Substitutions in a minibinder against a YbaK domain protein

The target is a YbaK/aminoacyl-tRNA synthetase-associated domain-containing protein from Desulfovibrionaceae.

Target sequence: MHGKEEAPAIRILEEAGEDVGRLEYRFVERGGTKDAARQLGLCEHDIVKSLVFDDGKGGRAVMALMHGDERVSLHKLQRLSGVPHLQPSSPENAERLTGYKPGGICPFGLPSPLPVFAQISLFNLGMLYINAGVRGVIAVIRPEALRLSGAVAGDILSGGPRR

Starting binder sequence: MSKEEKEKVKKLVLKELFKAAKKAYKELKPKVKVTDEQKKELAEEIFEFSKELFFKIAEEGNKKLFYKIIEFNGWSFFLIYVEKLEKQ

Modelled complex:
């Protein structure tokens, strides 16, 4: 039977003619990309976080695509997006802005225009692993398929931990 | 990077961004007409937006990434541009 709910991102990607793989894992609250990587036997660097940021005033919001084991630089994202003050969105705001539940958020099929910025080093990967709009479902795509999200590539990588 | 090297990168990026806009126009077949002059203006806007990125990648010598990003951002900015025009 093929009547199970399809992941929105996989449907969108397939309808656009992209080759898309599908992986499943048991979603664990607050498990993050580290838990997904462990369950699937993947390198966390190849898993993509879809992170929502907003201005804290109900005005502007953006999405950043980043390696699972890296962090987004707020300063670089602010400069690239032109939004002068950004903060990580709460889970509630992220769900409201994207229509996806936290842990399943993806850049495809967003109900309202949300500017998307993809870390440029994602394009060094052969394949990347990204949430498919449903918790516990991963789409496997070439980085070039991110164009279907309207993403703009740029440098938003944080320099790493500080004391 | 020298002034000469930056100008060489700029010329290359503008040329390739114009090609990317022409390719995107053929693929998207937008309802609005986009002239070659508009494509060149868009290429200049994309270069100004991304120039430090292109200079950095060029210094690192990563030619494969360099061309991937030209095509990717060329597509994305062209799509944004067309969508604005079609809403007018």
């Amino acid at each position: 039977m093929h009547g199970k709910e399809e992941a929105p991102a996989i449907r969108i990607l397939e309808e656009a003619g992209e080759d898309v793989g599908r992986l499943e894992y048991r979603f664990v609250e607050r498990g993050g990309t580290k838990d997904a990587a462990r369950q699937l036997g993947l390198c966390e660097h190849d898993i993509v976080k879809s992170l929502v940021f907003d201005d804290g005033k109900g005005g502007r919001a953006v999405m950043a695509l980043m390696h699972g084991d890296e962090r987004v630089s707020l300063h670089k994202l602010q400069r690239l997006s032109g939004v002068p003050h950004l903060q990580p969105s709460s889970p509630e705001n992220a769900e409201r802005l994207t229509g996806y539940k936290p842990g399943g958020i993806c850049p495809f099929g967003l109900p309202s225009p949300l500017p998307v910025f993809a870390q440029i080093s994602l394009f060094n990967l052969g394949m990347l692993y990204i949430n498919a709009g449903v918790r516990g479902v991963i789409a496997v795509i070439r980085p070039e398929a991110l164009r279907l999200s309207g993403a703009v590539a740029g440098d938003i990588l944080s320099g790493g931990p500080r004391r | 990077m020298s002034k000469e090297e930056k100008e060489k990168v700029k010329k290359l990026v503008l040329k390739e961004l114009f090609k990317a806009a022409k390719k995107a126009y053929k693929e998207l077949k937008p309802k609005v007409k986009v002239t070659d002059e508009q494509k060149k203006e868009l290429a200049e806007e994309i270069f100004e937006f991304s120039k430090e990125l292109f200079f950095k990648i060029a210094e690192e010598g990563n030619k494969k990434l360099f061309y991937k990003i030209i095509e990717f951002n060329g597509w994305s900015f062209f799509l944004i541009y067309v969508e604005k025009l079609e809403k007018q």

Every structure here is computed, and every verdict on binding is a prediction drawn from those models, not a measurement.

Would one anticipate weaker binding than the starting design's from a mutant that changes binder asparagine 73 to glutamine and glutamate 83 to arginine? Yes, much weaker binding is anticipated. Both positions lie in the binder's third helix. Asn73 rests against the target's Ala153 and hydrogen bonds to its backbone, while Glu83 has no steady partner. The mutant cannot be placed reliably on the target, so the contacts cannot say which substitution matters. The starting design remains the current lead.

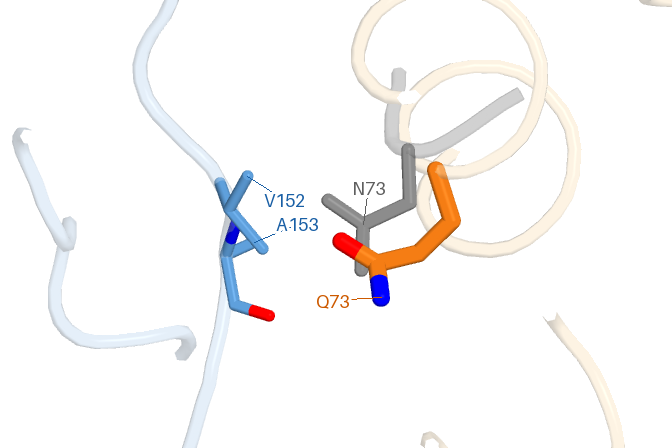
Binder asparagine 73 to glutamine, overlaid on the earlier pose near target Val152 and Ala153, with the old side chain gray, the new one orange and target residues blue. These views use one predicted model apiece and draw its polar contacts as dashes; some don't hold up in repeat predictions, and the text doesn't count them.

Would pairing asparagine 73 to glutamine with isoleucine 80 to asparagine make a stronger or a weaker candidate? Stronger, the prediction suggests. Gln73 keeps both the contact and the hydrogen bond with target Ala153. Further along the third helix, Ile80 only grazes target Val152, whereas Asn80 hydrogen bonds to the backbone of Gly150 in a target loop. An amide suits exposed backbone, which may explain the gain. Since Gln73 is tolerated here, Arg83 becomes the likelier cause of the previous result. This mutant becomes the current lead.

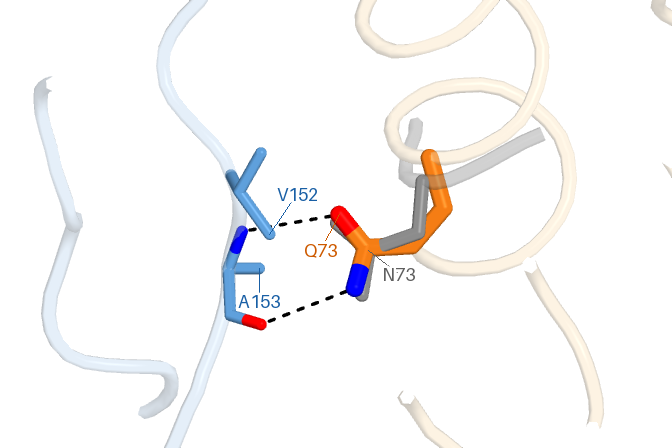
Binder asparagine 73 to glutamine, beside target Val152 and Ala153.

Does changing lysine 68 to histidine and serine 76 to tyrosine weaken predicted binding? Yes, greatly. In the third helix, Lys68 forms a salt bridge with target Glu144 and a hydrogen bond to the backbone of Phe123. Ser76 nestles against target Gly150 and hydrogen bonds to the backbone of Ala151. The mutant has no dependable placement. Tyrosine may be too bulky so near the loop, though histidine could also contribute. The current lead stands.

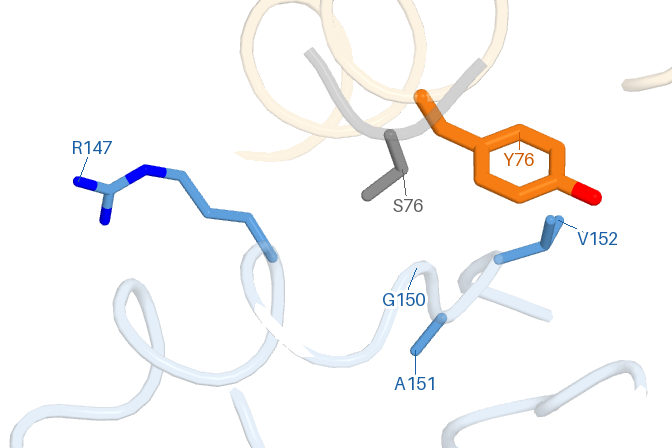
Binder serine 76 to tyrosine, with target Arg147, Gly150, Ala151 and Val152.

Would one expect glutamate 27 to lysine with phenylalanine 77 to tyrosine to bind less well than the current lead? Yes, far weaker binding is expected, and neither is kept. Glu27, in the first helix, pairs with target Arg147 in the starting design but has no steady contact in the current lead. Lys27 puts a positive charge near that arginine, so repulsion is plausible. Tyr77, in the third helix, touches target Val152 just as Phe77 does, though its added hydroxyl might carry a cost.

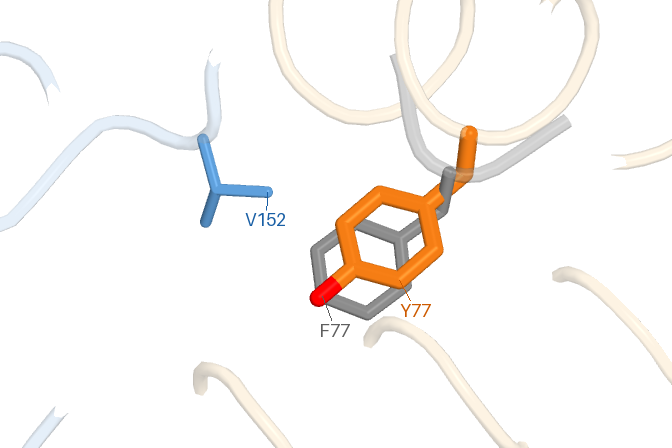
Binder phenylalanine 77 to tyrosine, next to target Val152.

Is a mutant with lysine 68 to methionine and tyrosine 81 to lysine a stronger or a weaker candidate? Much weaker, by prediction. Methionine cannot make the salt bridge that Lys68 forms with target Glu144, and Tyr81, late in the third helix, has no steady target contact to lose. With no trustworthy model of the complex, the effects cannot be separated. The current lead is unchanged.

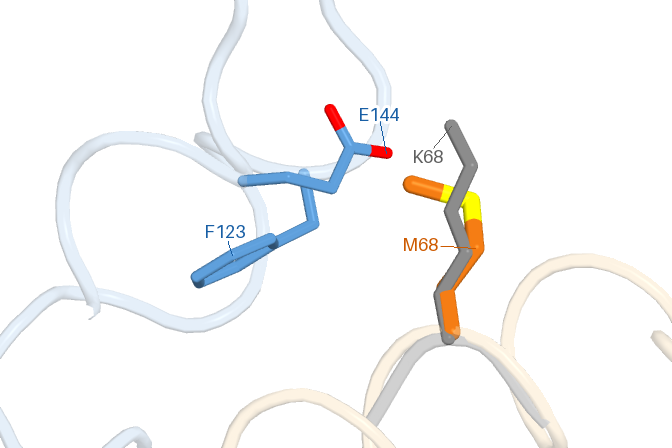
Binder lysine 68 to methionine, overlaid on the earlier pose beside target Phe123 and Glu144.

Do leucine 53 to tryptophan and phenylalanine 72 to lysine weaken modeled binding? They do, severely, and both are dropped. Leu53, in the second helix, leans on target Ile120. Phe72, in the third, sits among the target's Phe123, Leu146, Arg147, Ala151, Val152 and Ala153. The mutant finds no convincing position. A charged lysine probably suits this largely nonpolar pocket poorly, and tryptophan may add crowding.

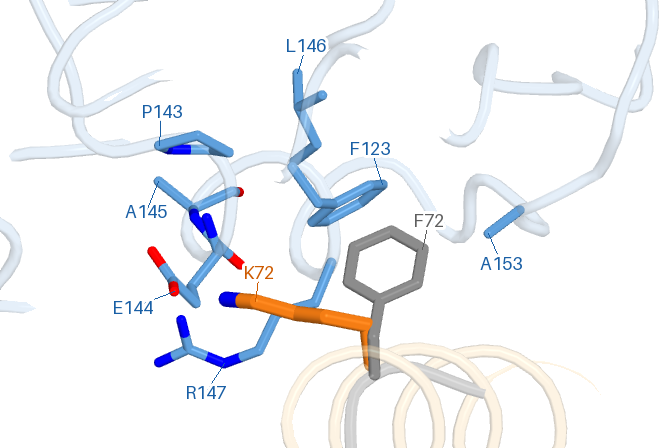
Binder phenylalanine 72 to lysine, overlaid on the earlier pose among target Phe123, Pro143, Glu144, Ala145, Leu146, Arg147 and Ala153.

Would one anticipate poorer binding from phenylalanine 49 to leucine with leucine 79 to glutamine? Yes, far poorer binding is anticipated. Phe49 reaches from the second helix to the target's Leu80 and Val152, while the smaller Leu49 holds no steady contact. In the third helix, Leu79 brushes target Arg147, Leu148 and Gly150, and Gln79 brushes only the arginine and glycine. Lost nonpolar contact is a reasonable explanation, and the current lead stays.

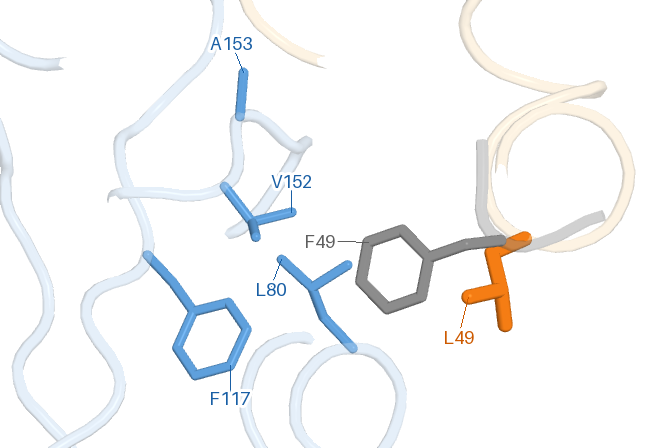
Binder phenylalanine 49 to leucine, with target Leu80, Phe117, Val152 and Ala153.

Would serine 76 to aspartate with leucine 79 to phenylalanine give a stronger or a weaker candidate? A far weaker one, the model suggests, so neither is adopted. No reliable bound structure emerges. Serine's hydroxyl can donate a hydrogen bond to the backbone of target Ala151, whereas a charged aspartate cannot and may be repelled by backbone oxygens. The larger ring at binder position 79 could also interfere.

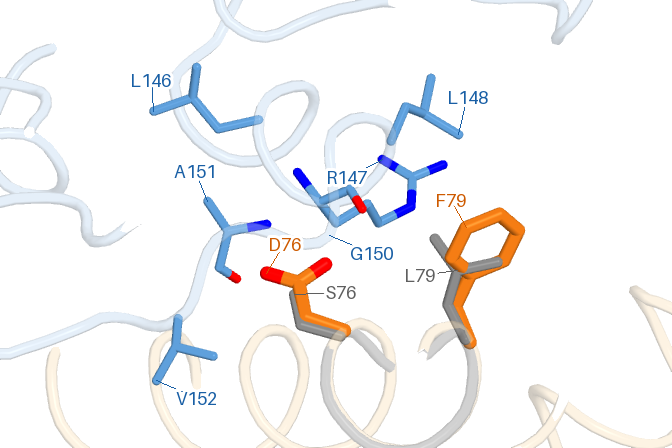
Binder serine 76 to aspartate and leucine 79 to phenylalanine, overlaid on the earlier pose near target Leu146, Arg147, Leu148, Gly150, Ala151 and Val152.

Does changing phenylalanine 47 to tryptophan and tryptophan 75 to phenylalanine weaken predicted binding? No, it strengthens it. Position 47, in the second helix, has no steady target contact with either ring. In the third helix, Trp75 lies against target Arg147, while Phe75 reaches Leu148 as well. Binder Phe49 also gains target Phe117, and binder Leu79 settles against Leu148. The smaller ring may let the helix sit more snugly, although Trp47 could help indirectly. This mutant is now the current lead.

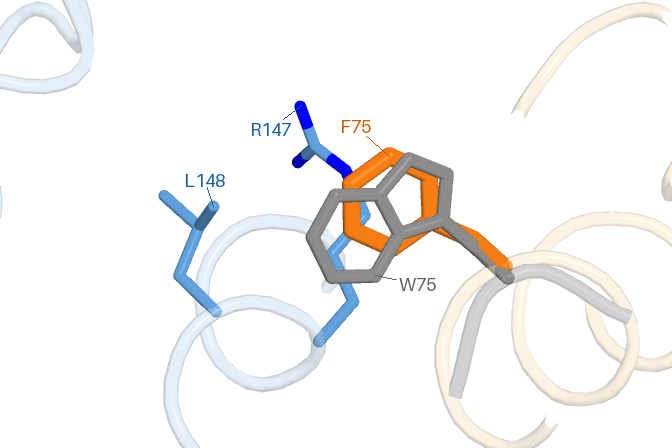
Binder tryptophan 75 to phenylalanine, beside target Arg147 and Leu148.

Would one expect isoleucine 57 to valine with phenylalanine 72 to methionine to bind less well than the current lead? Yes, much weaker binding is expected. Ile57, in the second helix, touches target Ile120, but the shorter valine loses hold. Met72 retains target Phe123, Leu146 and Arg147 while giving up Glu144 and the stretch from Ala151 to Ala153. Binder Phe49 also loses target Phe117, and binder Ile69 loses Phe123. A flexible chain seems to fill the pocket less fully than a ring. Neither substitution is kept.

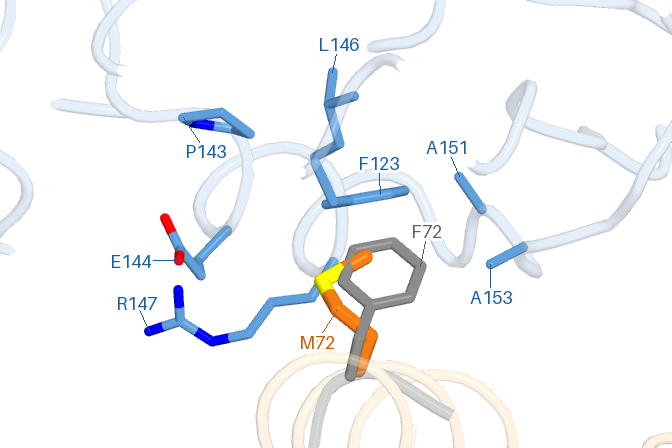
Binder phenylalanine 72 to methionine, among target Phe123, Pro143, Glu144, Leu146, Arg147, Ala151 and Ala153.

Is a mutant with lysine 56 to aspartate and lysine 68 to methionine a stronger or a weaker candidate? Stronger, according to the prediction. Lys56, in the second helix, forms a salt bridge with target Asp155, while Asp56 has no steady partner. Met68 trades lysine's polar bonds for close contact with target Phe123 and Glu144, and binder Gln73 gains target Val152. Evidently these salt bridges are dispensable, perhaps because snug packing compensates. The earlier Met68 mutant may therefore have suffered from Lys81. Both substitutions enter the current lead.

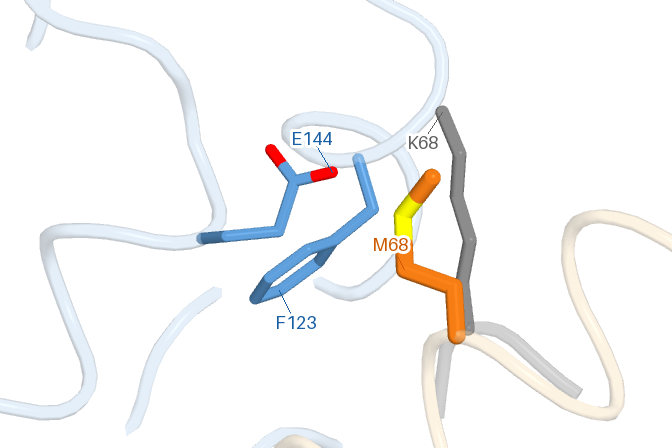
Binder lysine 68 to methionine, beside target Phe123 and Glu144.

Do phenylalanine 49 to tryptophan and serine 76 to leucine weaken modeled binding? Yes, sharply. Binder Phe49 fits against the target's Leu80, Phe117 and Val152, and Ser76 sits close to the loop at target Gly150 and Ala151. Both replacements are larger, and leucine has no hydroxyl. Crowding is plausible, but the mutant's placement is too uncertain to show it. The current lead holds.

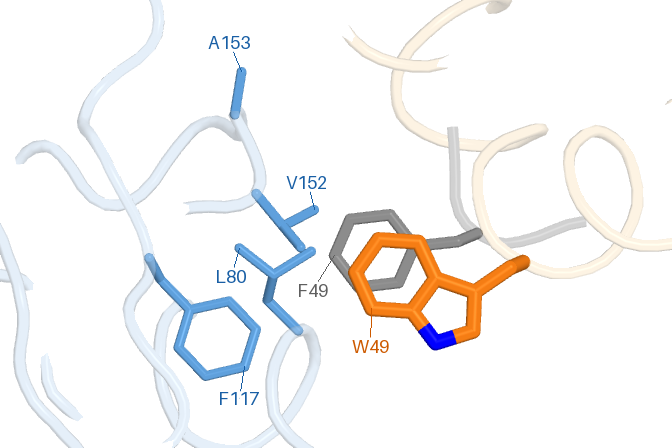
Binder phenylalanine 49 to tryptophan, with target Leu80, Phe117, Val152 and Ala153.

Would one anticipate poorer binding from leucine 53 to tyrosine with isoleucine 69 to methionine? Yes, poorer binding is anticipated, and the pair is set aside. Tyr53 keeps leucine's contact with target Ile120, exchanges Ala153 for Gly154 and Asp155, and hydrogen bonds to the Asp155 backbone. Met69, in the third helix, keeps target Ile120 and Phe123 and adds Ala153. Binder Gln73 loses target Val152, but otherwise the contacts do little to explain the decline.

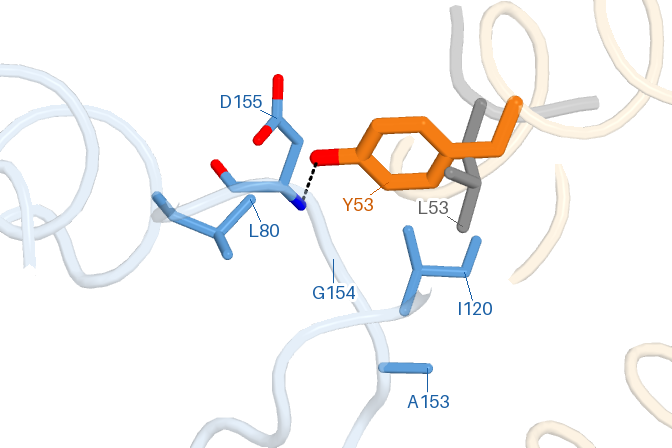
Binder leucine 53 to tyrosine, with target Leu80, Ile120, Ala153, Gly154 and Asp155.

Would glutamine 73 to asparagine with leucine 79 to serine make a stronger or a weaker candidate? Weaker, the model suggests. The shorter Asn73 preserves the hydrogen bond to target Ala153 but no longer touches Val152. Ser79 lacks leucine's contact with target Leu148. Binder Phe75 loses Leu148 too, and binder Ser76 loses Gly150, suggesting that this end of the helix loosens. The current lead stays.

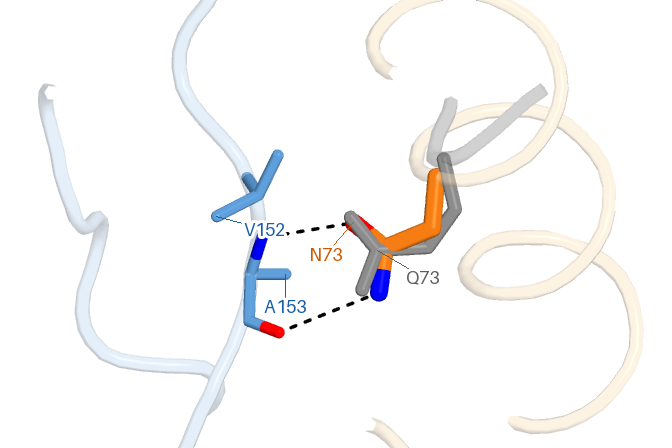
Binder glutamine 73 to asparagine, beside target Val152 and Ala153.

Does combining glutamine 73 to asparagine with serine 76 to alanine weaken predicted binding? Yes, greatly, so neither is kept. Asn73 again misses target Val152. Ala76 touches that valine but loses both Gly150 and the hydrogen bond to Ala151. Binder Leu65 lets go of target Phe123, and binder Phe75 and Leu79 let go of Leu148. As the previous mutant also has Asn73, the steeper drop suggests that serine's hydroxyl matters, not just its small size.

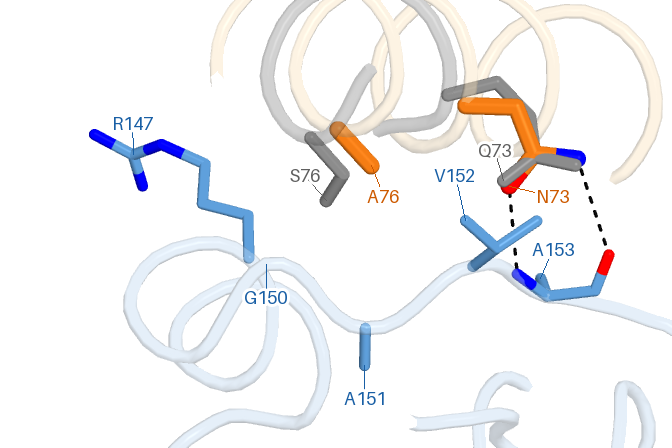
Binder serine 76 to alanine and glutamine 73 to asparagine, with target Arg147, Gly150, Ala151, Val152 and Ala153.

The best design overall carries Trp47, Asp56, Met68, Gln73, Phe75 and Asn80. It is predicted to bind far better than the starting design, and its interface is modeled with confidence.

Final binder sequence: MSKEEKEKVKKLVLKELFKAAKKAYKELKPKVKVTDEQKKELAEEIWEFSKELFFDIAEEGNKKLFYMIIEFQGFSFFLNYVEKLEKQ

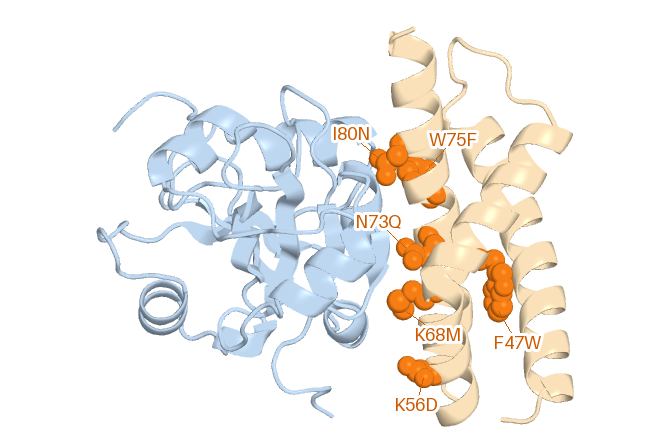
The final complex, with the target pale blue, the binder pale orange and side chains that differ from the start as orange spheres.

Because substitutions come in pairs, individual preferences remain inferences. The predictions favor a nonpolar center, with binder Phe72 filling the pocket between target Phe123, Leu146, Arg147 and Ala151 to Ala153. Around it, binder Phe49 covers target Leu80, Phe117 and Val152, aided at Val152 by binder Phe77. The binder's Leu53, Ile57, Leu65, Met68 and Ile69 supply nonpolar chains for the target's Ile120 and Phe123, while its Phe75 and Leu79 meet Leu148.

Along the target's exposed backbone, the predictions favor uncharged hydrogen bonding groups: binder Gln73 for Ala153, Ser76 for Ala151 and Asn80 for Gly150. Salt bridges from binder positions 56 and 68 appear optional. The predictions argue against replacing binder Ser76 or Phe72, resizing Phe49, making position 79 polar and, more tentatively, adding positive charge near target Arg147 or at binder positions 81 and 83.